The binder covered a largely nonpolar surface of a GPW/gp25 family protein from Acidobacteriota: one face of a helix, the loop near the start of the chain, and neighbouring patches built around a tryptophan and a leucine. All structures and outcomes described here were computed, and none was measured in an experiment.

Target sequence, possibly a single domain of the protein: MQSIAFPMRLQENGLLLRDDKIASLIALLQMMARTPAGSWTACPTFGLRDLFENSRQRADVARLAALRINETFEDLGIDGYTVTEIVREISPGRETDTYSITLENTANTETFTTYVAHEQ

Starting binder, an 81-residue minibinder: SPHVKFKNKNIAEDYEGIVDFVFDTFKDNGIDVSKDAVDELVASLFKSHKREGKSELQALVKAFLDAMIVVREKAEEKENQ

Structure prediction before any mutation:
């Protein structure tokens, strides 16, 4: 097998451009879930880990997370999608919480849902 | 990073965190890359967005998002092999 090649530019067939927005938002949310707010000094609203760490003691964590994500989208100039719902789902066995995050396309109201997990 | 320089020190620190995150994500997906190769990838993407006229913060965010698409693509290639 050949080693991994790094693409330095967009692929000729445009595959990176077709679903790039949704894939990019999913990656951003995964990073936010692992990052406490304030860790990025240039973007202090970036982060959700601090909210998720306290989630079992507060009923409003899902609402606050949605607000923070949408504020971060605005601060970073990310448009086209808005978080409309976050639901905490209890994971069996361990102290792992899973959050389903639903995003709505602001132009056509289509939605997609992704999941982030927090352990401890 | 030897591949990129920043005007804002806070953005330079954020950049290092992003490189670490992308590197860890490659590793978590079983993709063997060096930290320097990841740094070069993110720096190249960052410079491309800067040439388009984005601010340092915007270019950093877009470079991160592009880099994570690369991780996803490589993970899919590995699964299909």
């Amino acid at each position: 097998m050949q080693s991994i090649a790094f693409p330095m530019r967009l692929q000729e067939n445009g595959l990176l451009l077709r679903d790039d927005k949704i894939a990019s938002l999913i990656a951003l949310l995964q990073m936010m879930a692992r990052t406490p707010a304030g860790s990025w000094t240039a973007c202090p609203t970036f982060g959700l880990r601090d909210l998720f760490e306290n989630s079992r003691q507060r009923a409003d964590v899902a609402r606050l997370a949605a607000l923070r994500i949408n504020e971060t989208f605005e601060d970073l100039g990310i448009d086209g999608y808005t978080v409309t719902e976050i639901v905490r789902e209890i994971s069996p066995g361990r102290e792992t919480d899973t959050y389903s995050i639903t995003l709505e396309n602001t132009a056509n109201t289509e939605t997609f849902t992704t999941y982030v997990a927090h352990e401890q | 990073s030897p591949h990129v320089k920043f005007k804002n020190k806070n953005i330079a620190e954020d950049y290092e965190g992003i490189v670490d995150f992308v590197f860890d994500t490659f590793k978590d997906n079983g993709i063997d890359v060096s930290k320097d190769a990841v740094d070069e990838l993110v720096a190249s993407l960052f410079k491309s967005h800067k040439r388009e006229g984005k601010s340092e913060l915007q270019a950093l965010v877009k470079a991160f998002l592009d880099a994570m698409i690369v991780v996803r693509e490589k993970a899919e290639e590995k699964e299909n092999q």

The binder's third helix made much of the initial contact, lying against the target's A23, S24, A27, L28, M31 and L76. Its first helix reached the target's M31, R34 and W40, and its second met the target's F6. Each candidate carried one or more swaps in the binder and was compared with the working design, the best sequence up to that point.

## Candidate 1: E73L

With E73L, computed binding went down. The binder's E73, in helix 3, had only grazed the target's L16, and the leucine version could not be placed on the target with confidence. So faint a contact did not explain the loss.

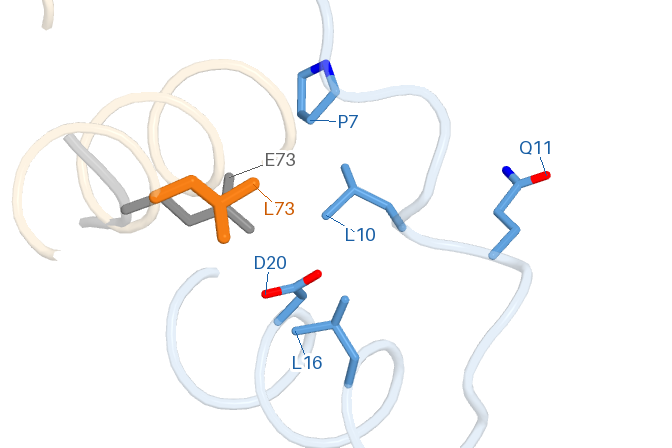
E73L, with the old side chain in gray, the new one in orange and the target's P7, L16 and D20 in blue. Each close-up shows one of several predicted models, with close polar atoms joined by dashes; some don't hold up in repeat predictions, and the text doesn't count them.

## Candidate 2: N10V/F26A

N10V/F26A was expected to hurt. The binder's loop residue N10 had rested against the target's T41, while F26 in helix 1 had no lasting contact with the target. No reliable complex emerged. Valine removed a polar amide and alanine a large ring that may have supported the binder's fold, so either could have been responsible.

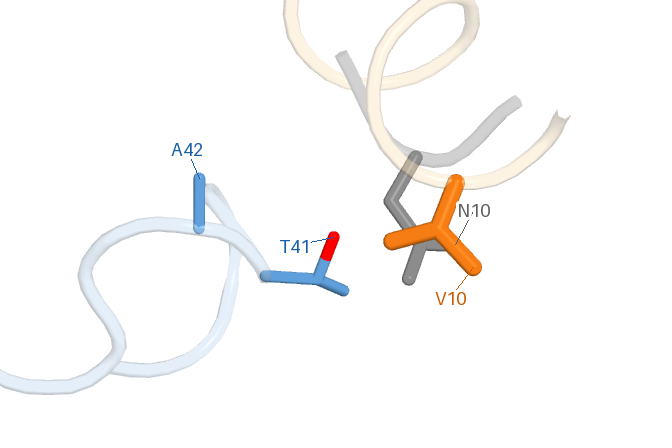
N10V beside the target's T41 and A42.

## Candidate 3: L65E

Computed binding fell with L65E. From helix 3, the leucine had lain against the target's S24 and L28, and with glutamate the binding mode became uncertain. Burying a carboxylate beside a leucine costs it its surrounding water, a likely reason for this position to prefer a nonpolar side chain.

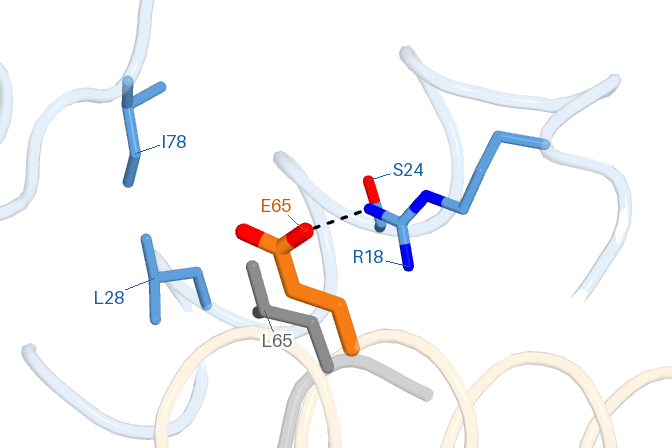
L65E with the target's S24, L28 and I78.

## Candidate 4: F64Y/I69K/E73F

Together, F64Y/I69K/E73F lowered computed binding. All three sat in helix 3, where F64 had covered the target's A27, L28 and M31, I69 had brushed its D20 and S24, and E73 had skimmed its L16. The candidate found no dependable placement. A hydroxyl, a positive charge and a new ring arrived at once, and their effects could not be separated.

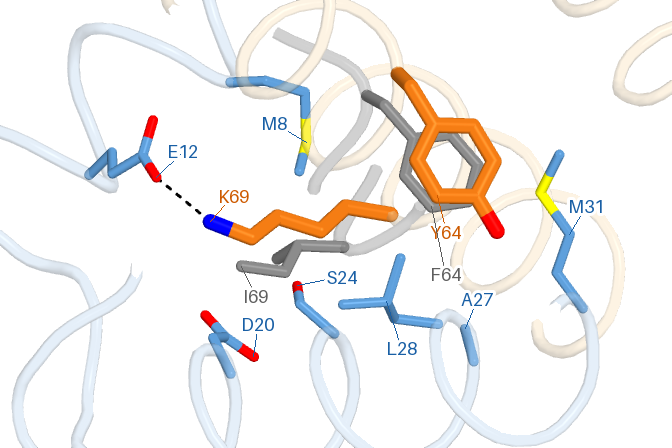
F64Y and I69K near the target's D20, S24, A27, L28 and M31.

## Candidate 5: V33E/L57I/L65I

V33E/L57I/L65I was expected to hurt binding. The binder's loop residue V33 had been just within reach of the target's I4, while L57 had met the target's L76, and L65 its S24 and L28. The new complex was too uncertain to interpret. Isoleucine branches closer to the backbone than leucine and may have fitted helix 3 less well, although the added glutamate could also have mattered.

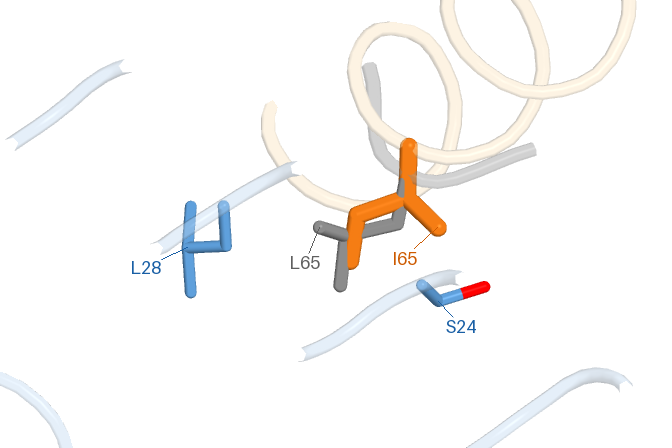
L65I next to the target's S24 and L28.

## Candidate 6: F21L/L57A/F64Y

Computed binding dropped for F21L/L57A/F64Y. The binder's F21, in helix 1, had leaned on the target's M31 and R34, with L57 on the target's L76 and F64 on its central helix. No trustworthy arrangement was found. Two side chains shrank and the third became more polar, which plausibly weakened the nonpolar packing.

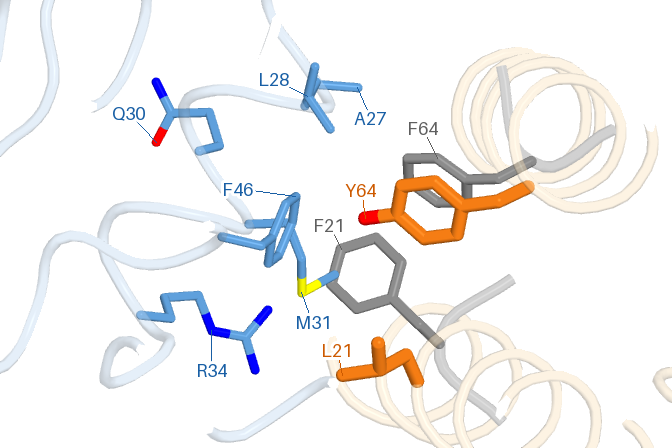
F64Y and F21L with the target's A27, L28, M31 and R34.

## Candidate 7: F64Y

On its own, F64Y sent computed binding down. The phenylalanine had sat on the target's A27, L28 and M31, and tyrosine left the binder's position in doubt. None of those side chains is a good hydrogen-bond partner, so the hydroxyl was probably unwelcome. This swap could also have contributed in candidates 4 and 6.

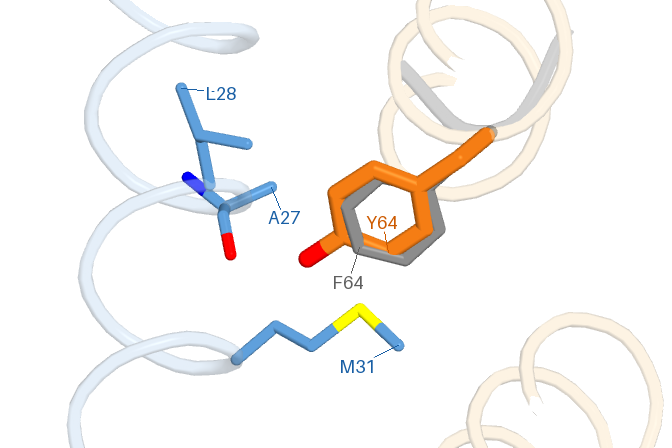
F64Y laid onto the earlier design's pose, with the target's A27, L28 and M31.

## Candidate 8: F21I/F26Y/Q81A

The combination F21I/F26Y/Q81A was expected to hurt. Of these binder residues, only F21 had touched the target consistently, at M31 and R34, and the candidate gave no credible complex. A flat ring can lie along methionine and arginine side chains in a way isoleucine cannot, though the other swaps were not ruled out.

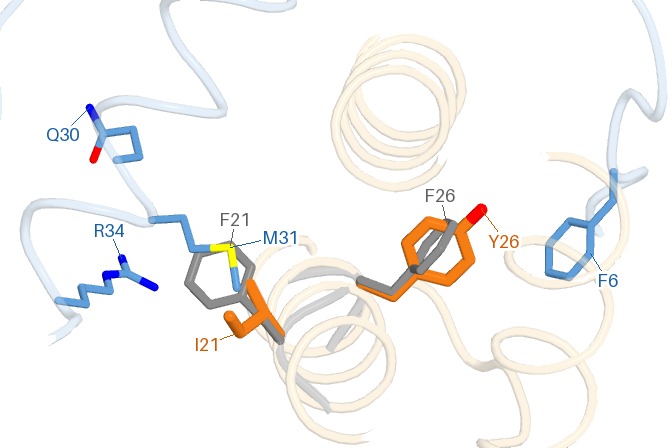
F21I and F26Y laid onto the earlier design's pose, near the target's F6, Q30, M31 and R34.

## Candidate 9: I18V/L65M

With I18V/L65M, computed binding went up sharply. In helix 1, V18 kept the contact that isoleucine had made with the target's W40. M65 stayed on the target's S24 but no longer packed against L28. The binder shifted, bringing its L57, V61 and I69 against the target's C43, W40 and A23, respectively.

A smaller residue at 18 and a more flexible one at 65 may have let helix 3 settle more snugly, but neither was tested alone. Both were carried into the working design.

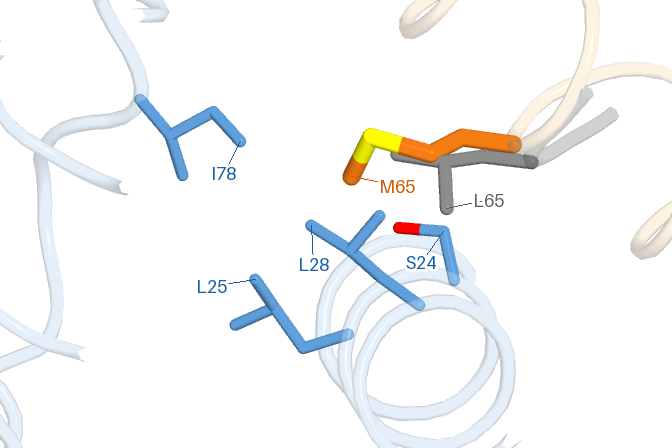
L65M among the target's S24, L25, L28 and I78.

## Candidate 10: Q58E/L60W/R72V

Q58E/L60W/R72V was expected to hurt badly. Along helix 3, Q58 had lightly touched the target's L76 and G77, L60 had made no persistent contact, and R72 had formed a salt bridge with the target's D20. The candidate could not be positioned reliably. Valine cannot make that salt bridge, which was one plausible cost alongside the new charge and bulky tryptophan.

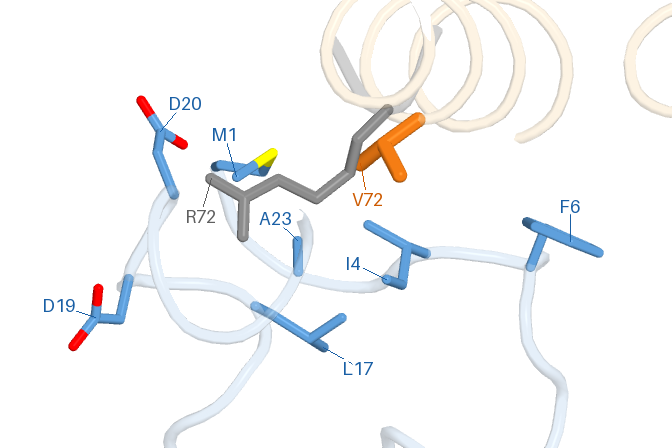
R72V near the target's D19, D20 and A23.

## Candidate 11: M65L/E79Q

Computed binding fell steeply with M65L/E79Q. The binder's M65 had rested on the target's S24, whereas E79, late in helix 3, had no regular partner on the target. The modelled complex lost its certainty. This suggested that methionine mattered to the gain in candidate 9, although E79Q prevented a clean test.

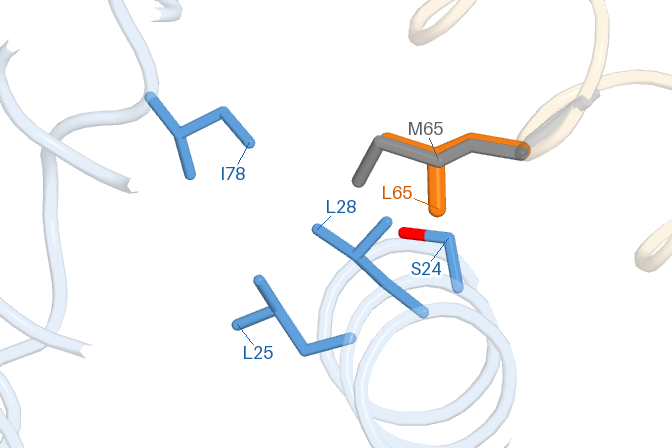
M65L laid onto the earlier design's pose, with the target's S24, L28 and I78.

## Candidate 12: F21A/L57T/F64L

F21A/L57T/F64L brought a large drop in computed binding. The binder's F21 had spanned the target's Q30, M31 and R34, but alanine kept only M31. L57 had pressed on the target's W40, C43 and L76, whereas threonine merely grazed A42 and L76. At 64, leucine held the target's M31 and reached W40 but gave up A27 and L28. The binder moved, and the smaller side chains apparently covered the surface less fully.

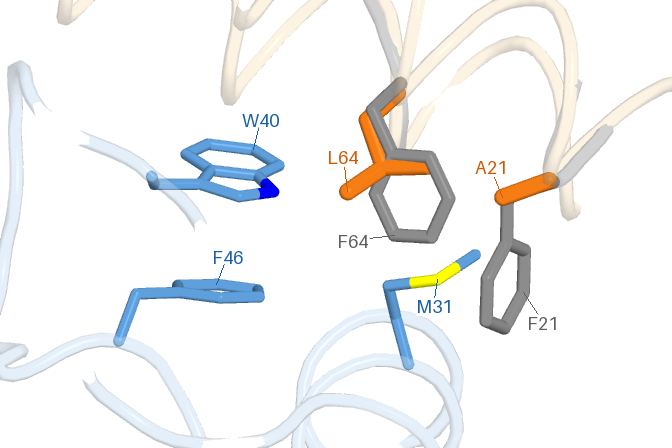
F64L and F21A with the target's M31, W40 and F46, the old binder laid onto the new pose.

## Candidate 13: E73L

On the working design containing V18 and M65, E73L was expected to help. The glutamate had made no stable contact, but leucine packed against the target's P7 and R9, whose ring and hydrocarbon stem offer nonpolar surface. As the binder shifted, its A37 and L41 gained the target's I4 and its L45 gained the target's F6, while its I69 left the target's A23.

The swap was kept. It had lowered computed binding in candidate 1, so its value depended on the rest of the binder, perhaps on how helix 3 was seated.

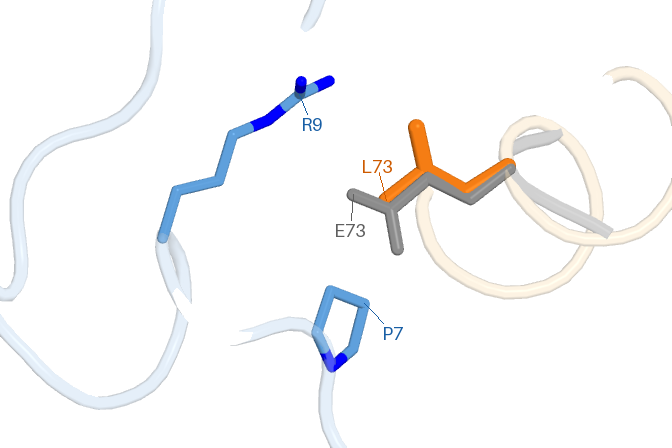
E73L beside the target's P7 and R9, the old binder laid onto the new pose.

## Candidate 14: L41Y/M68F

For L41Y/M68F, computed binding went down a long way. In helix 2, L41 had touched the target's I4 and F6, and tyrosine retained only I4. F68 in helix 3 met the target's A27, as methionine had. Elsewhere, the binder's L45, V61 and I69 lost the target's F6, L28 and L16, respectively. One or both rings may have been too bulky, holding neighbouring residues off the surface.

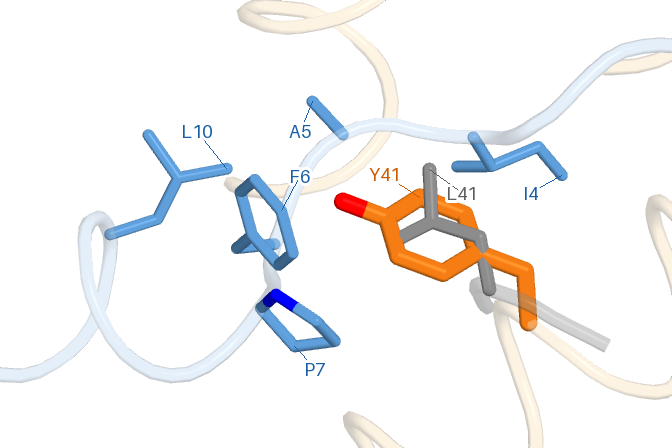
L41Y with the target's I4, F6 and P7.

## Candidate 15: L57R/K62P

L57R/K62P was expected to do substantial harm. The binder's L57 had nestled among the target's W40, A42, C43 and L76, while K62 had sat near the like-charged K21 of the target. No convincing complex remained. Any relief of that repulsion was probably outweighed by a charge in a nonpolar pocket, a proline disrupting helix 3, or both.

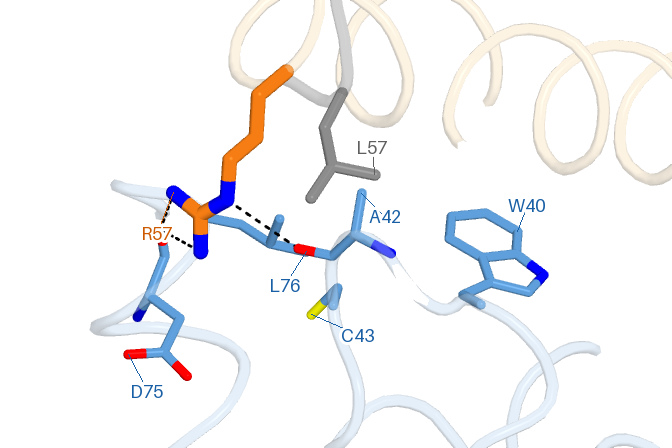
L57R among the target's W40, A42, C43 and L76.

## Candidate 16: S44P/L45I/L57F

Computed binding rose with S44P/L45I/L57F. In helix 2, proline gave up serine's contact with the target's F6, while I45 preserved leucine's. F57 kept the target's W40, C43 and L76 and exchanged A42 for F46, suggesting that the pocket suited a larger, aromatic side chain.

The binder shifted again. Its own F6 met the target's Q30 and made a backbone hydrogen bond to R34, and its Q58 hydrogen-bonded to the backbone of the target's D75. Its N10 and D14 lost their hold on the target's T41 and W40. All three swaps joined the working design, with no way to credit just one.

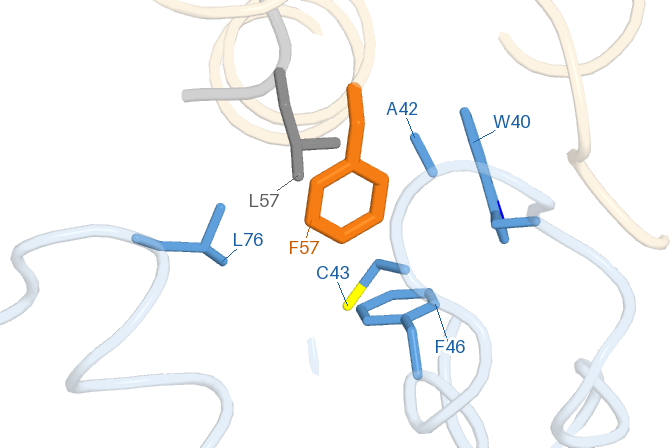
L57F surrounded by the target's W40, C43, F46 and L76.

## Candidate 17: V38Q/I69K

V38Q/I69K cut computed binding severely. V38 in helix 2 had scarcely reached the target's I4, but I69 had packed against its L16, D20 and S24. The candidate had no well-defined placement. Lysine might have paired with the target's D20, yet the lost isoleucine packing, or the polar residue at 38, seems to have counted for more.

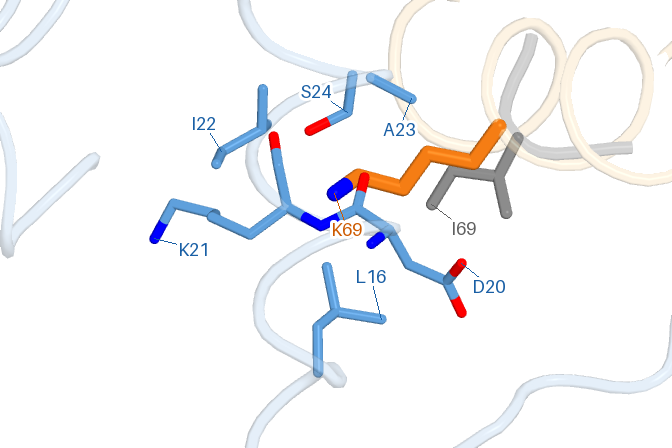
I69K laid onto the earlier design's pose, near the target's L16, D20 and S24.

## Candidate 18: A12E

A12E was expected to hurt greatly. The binder's loop residue A12 had been in faint contact with the target's M31 and W40, and glutamate kept only a light touch on W40. A charge beside these nonpolar residues may have been costly, but the contacts did not account for so large a loss.

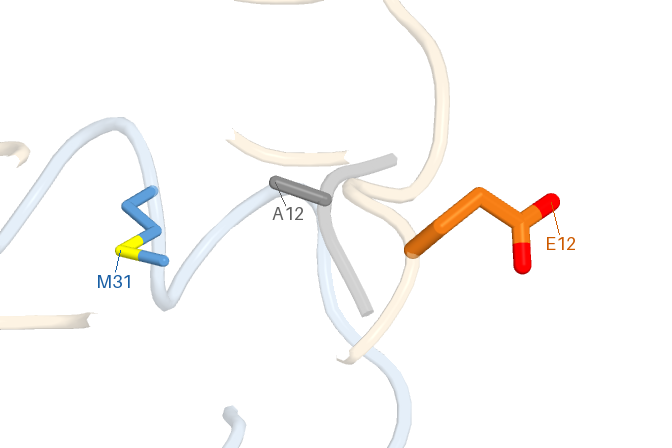
A12E close to the target's M31.

## What the target wants from a binder

The best design overall was candidate 16, carrying I18V/S44P/L45I/L57F/L65M/E73L. Its predicted binding was far better than the starting design's, and its interface was modelled with confidence.

Final sequence: SPHVKFKNKNIAEDYEGVVDFVFDTFKDNGIDVSKDAVDELVAPIFKSHKREGKSEFQALVKAFMDAMIVVRLKAEEKENQ

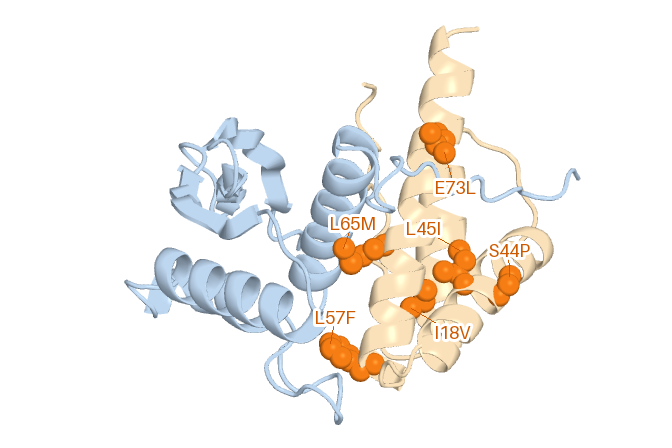
The whole final complex, with the target pale blue, the binder pale orange and the side chains that differ from the start as orange spheres.

The predictions favored a nonpolar face on binder helix 3. It carried phenylalanine at 57 for the target's W40, C43, F46 and L76, phenylalanine at 64 for its A27 and M31, and flexible methionine at 65 for its S24, L28 and I78. Isoleucine at 69 covered the target's L16, and leucine at 73 covered its P7, helping only once V18 and M65 were present.

Around this core, the favored binder kept aliphatic residues at 41 and 45 for the target's I4 and F6, a ring at 21 against its R34, and arginine at 72 paired with its D20. The clearest things to avoid, each tested alone, were glutamate at binder positions 12 and 65 and tyrosine at 64. Evidence from combined swaps also argued, less firmly, against smaller residues at 21 and 57, positive charges at 57 and 69, and bulky rings at 41 and 68.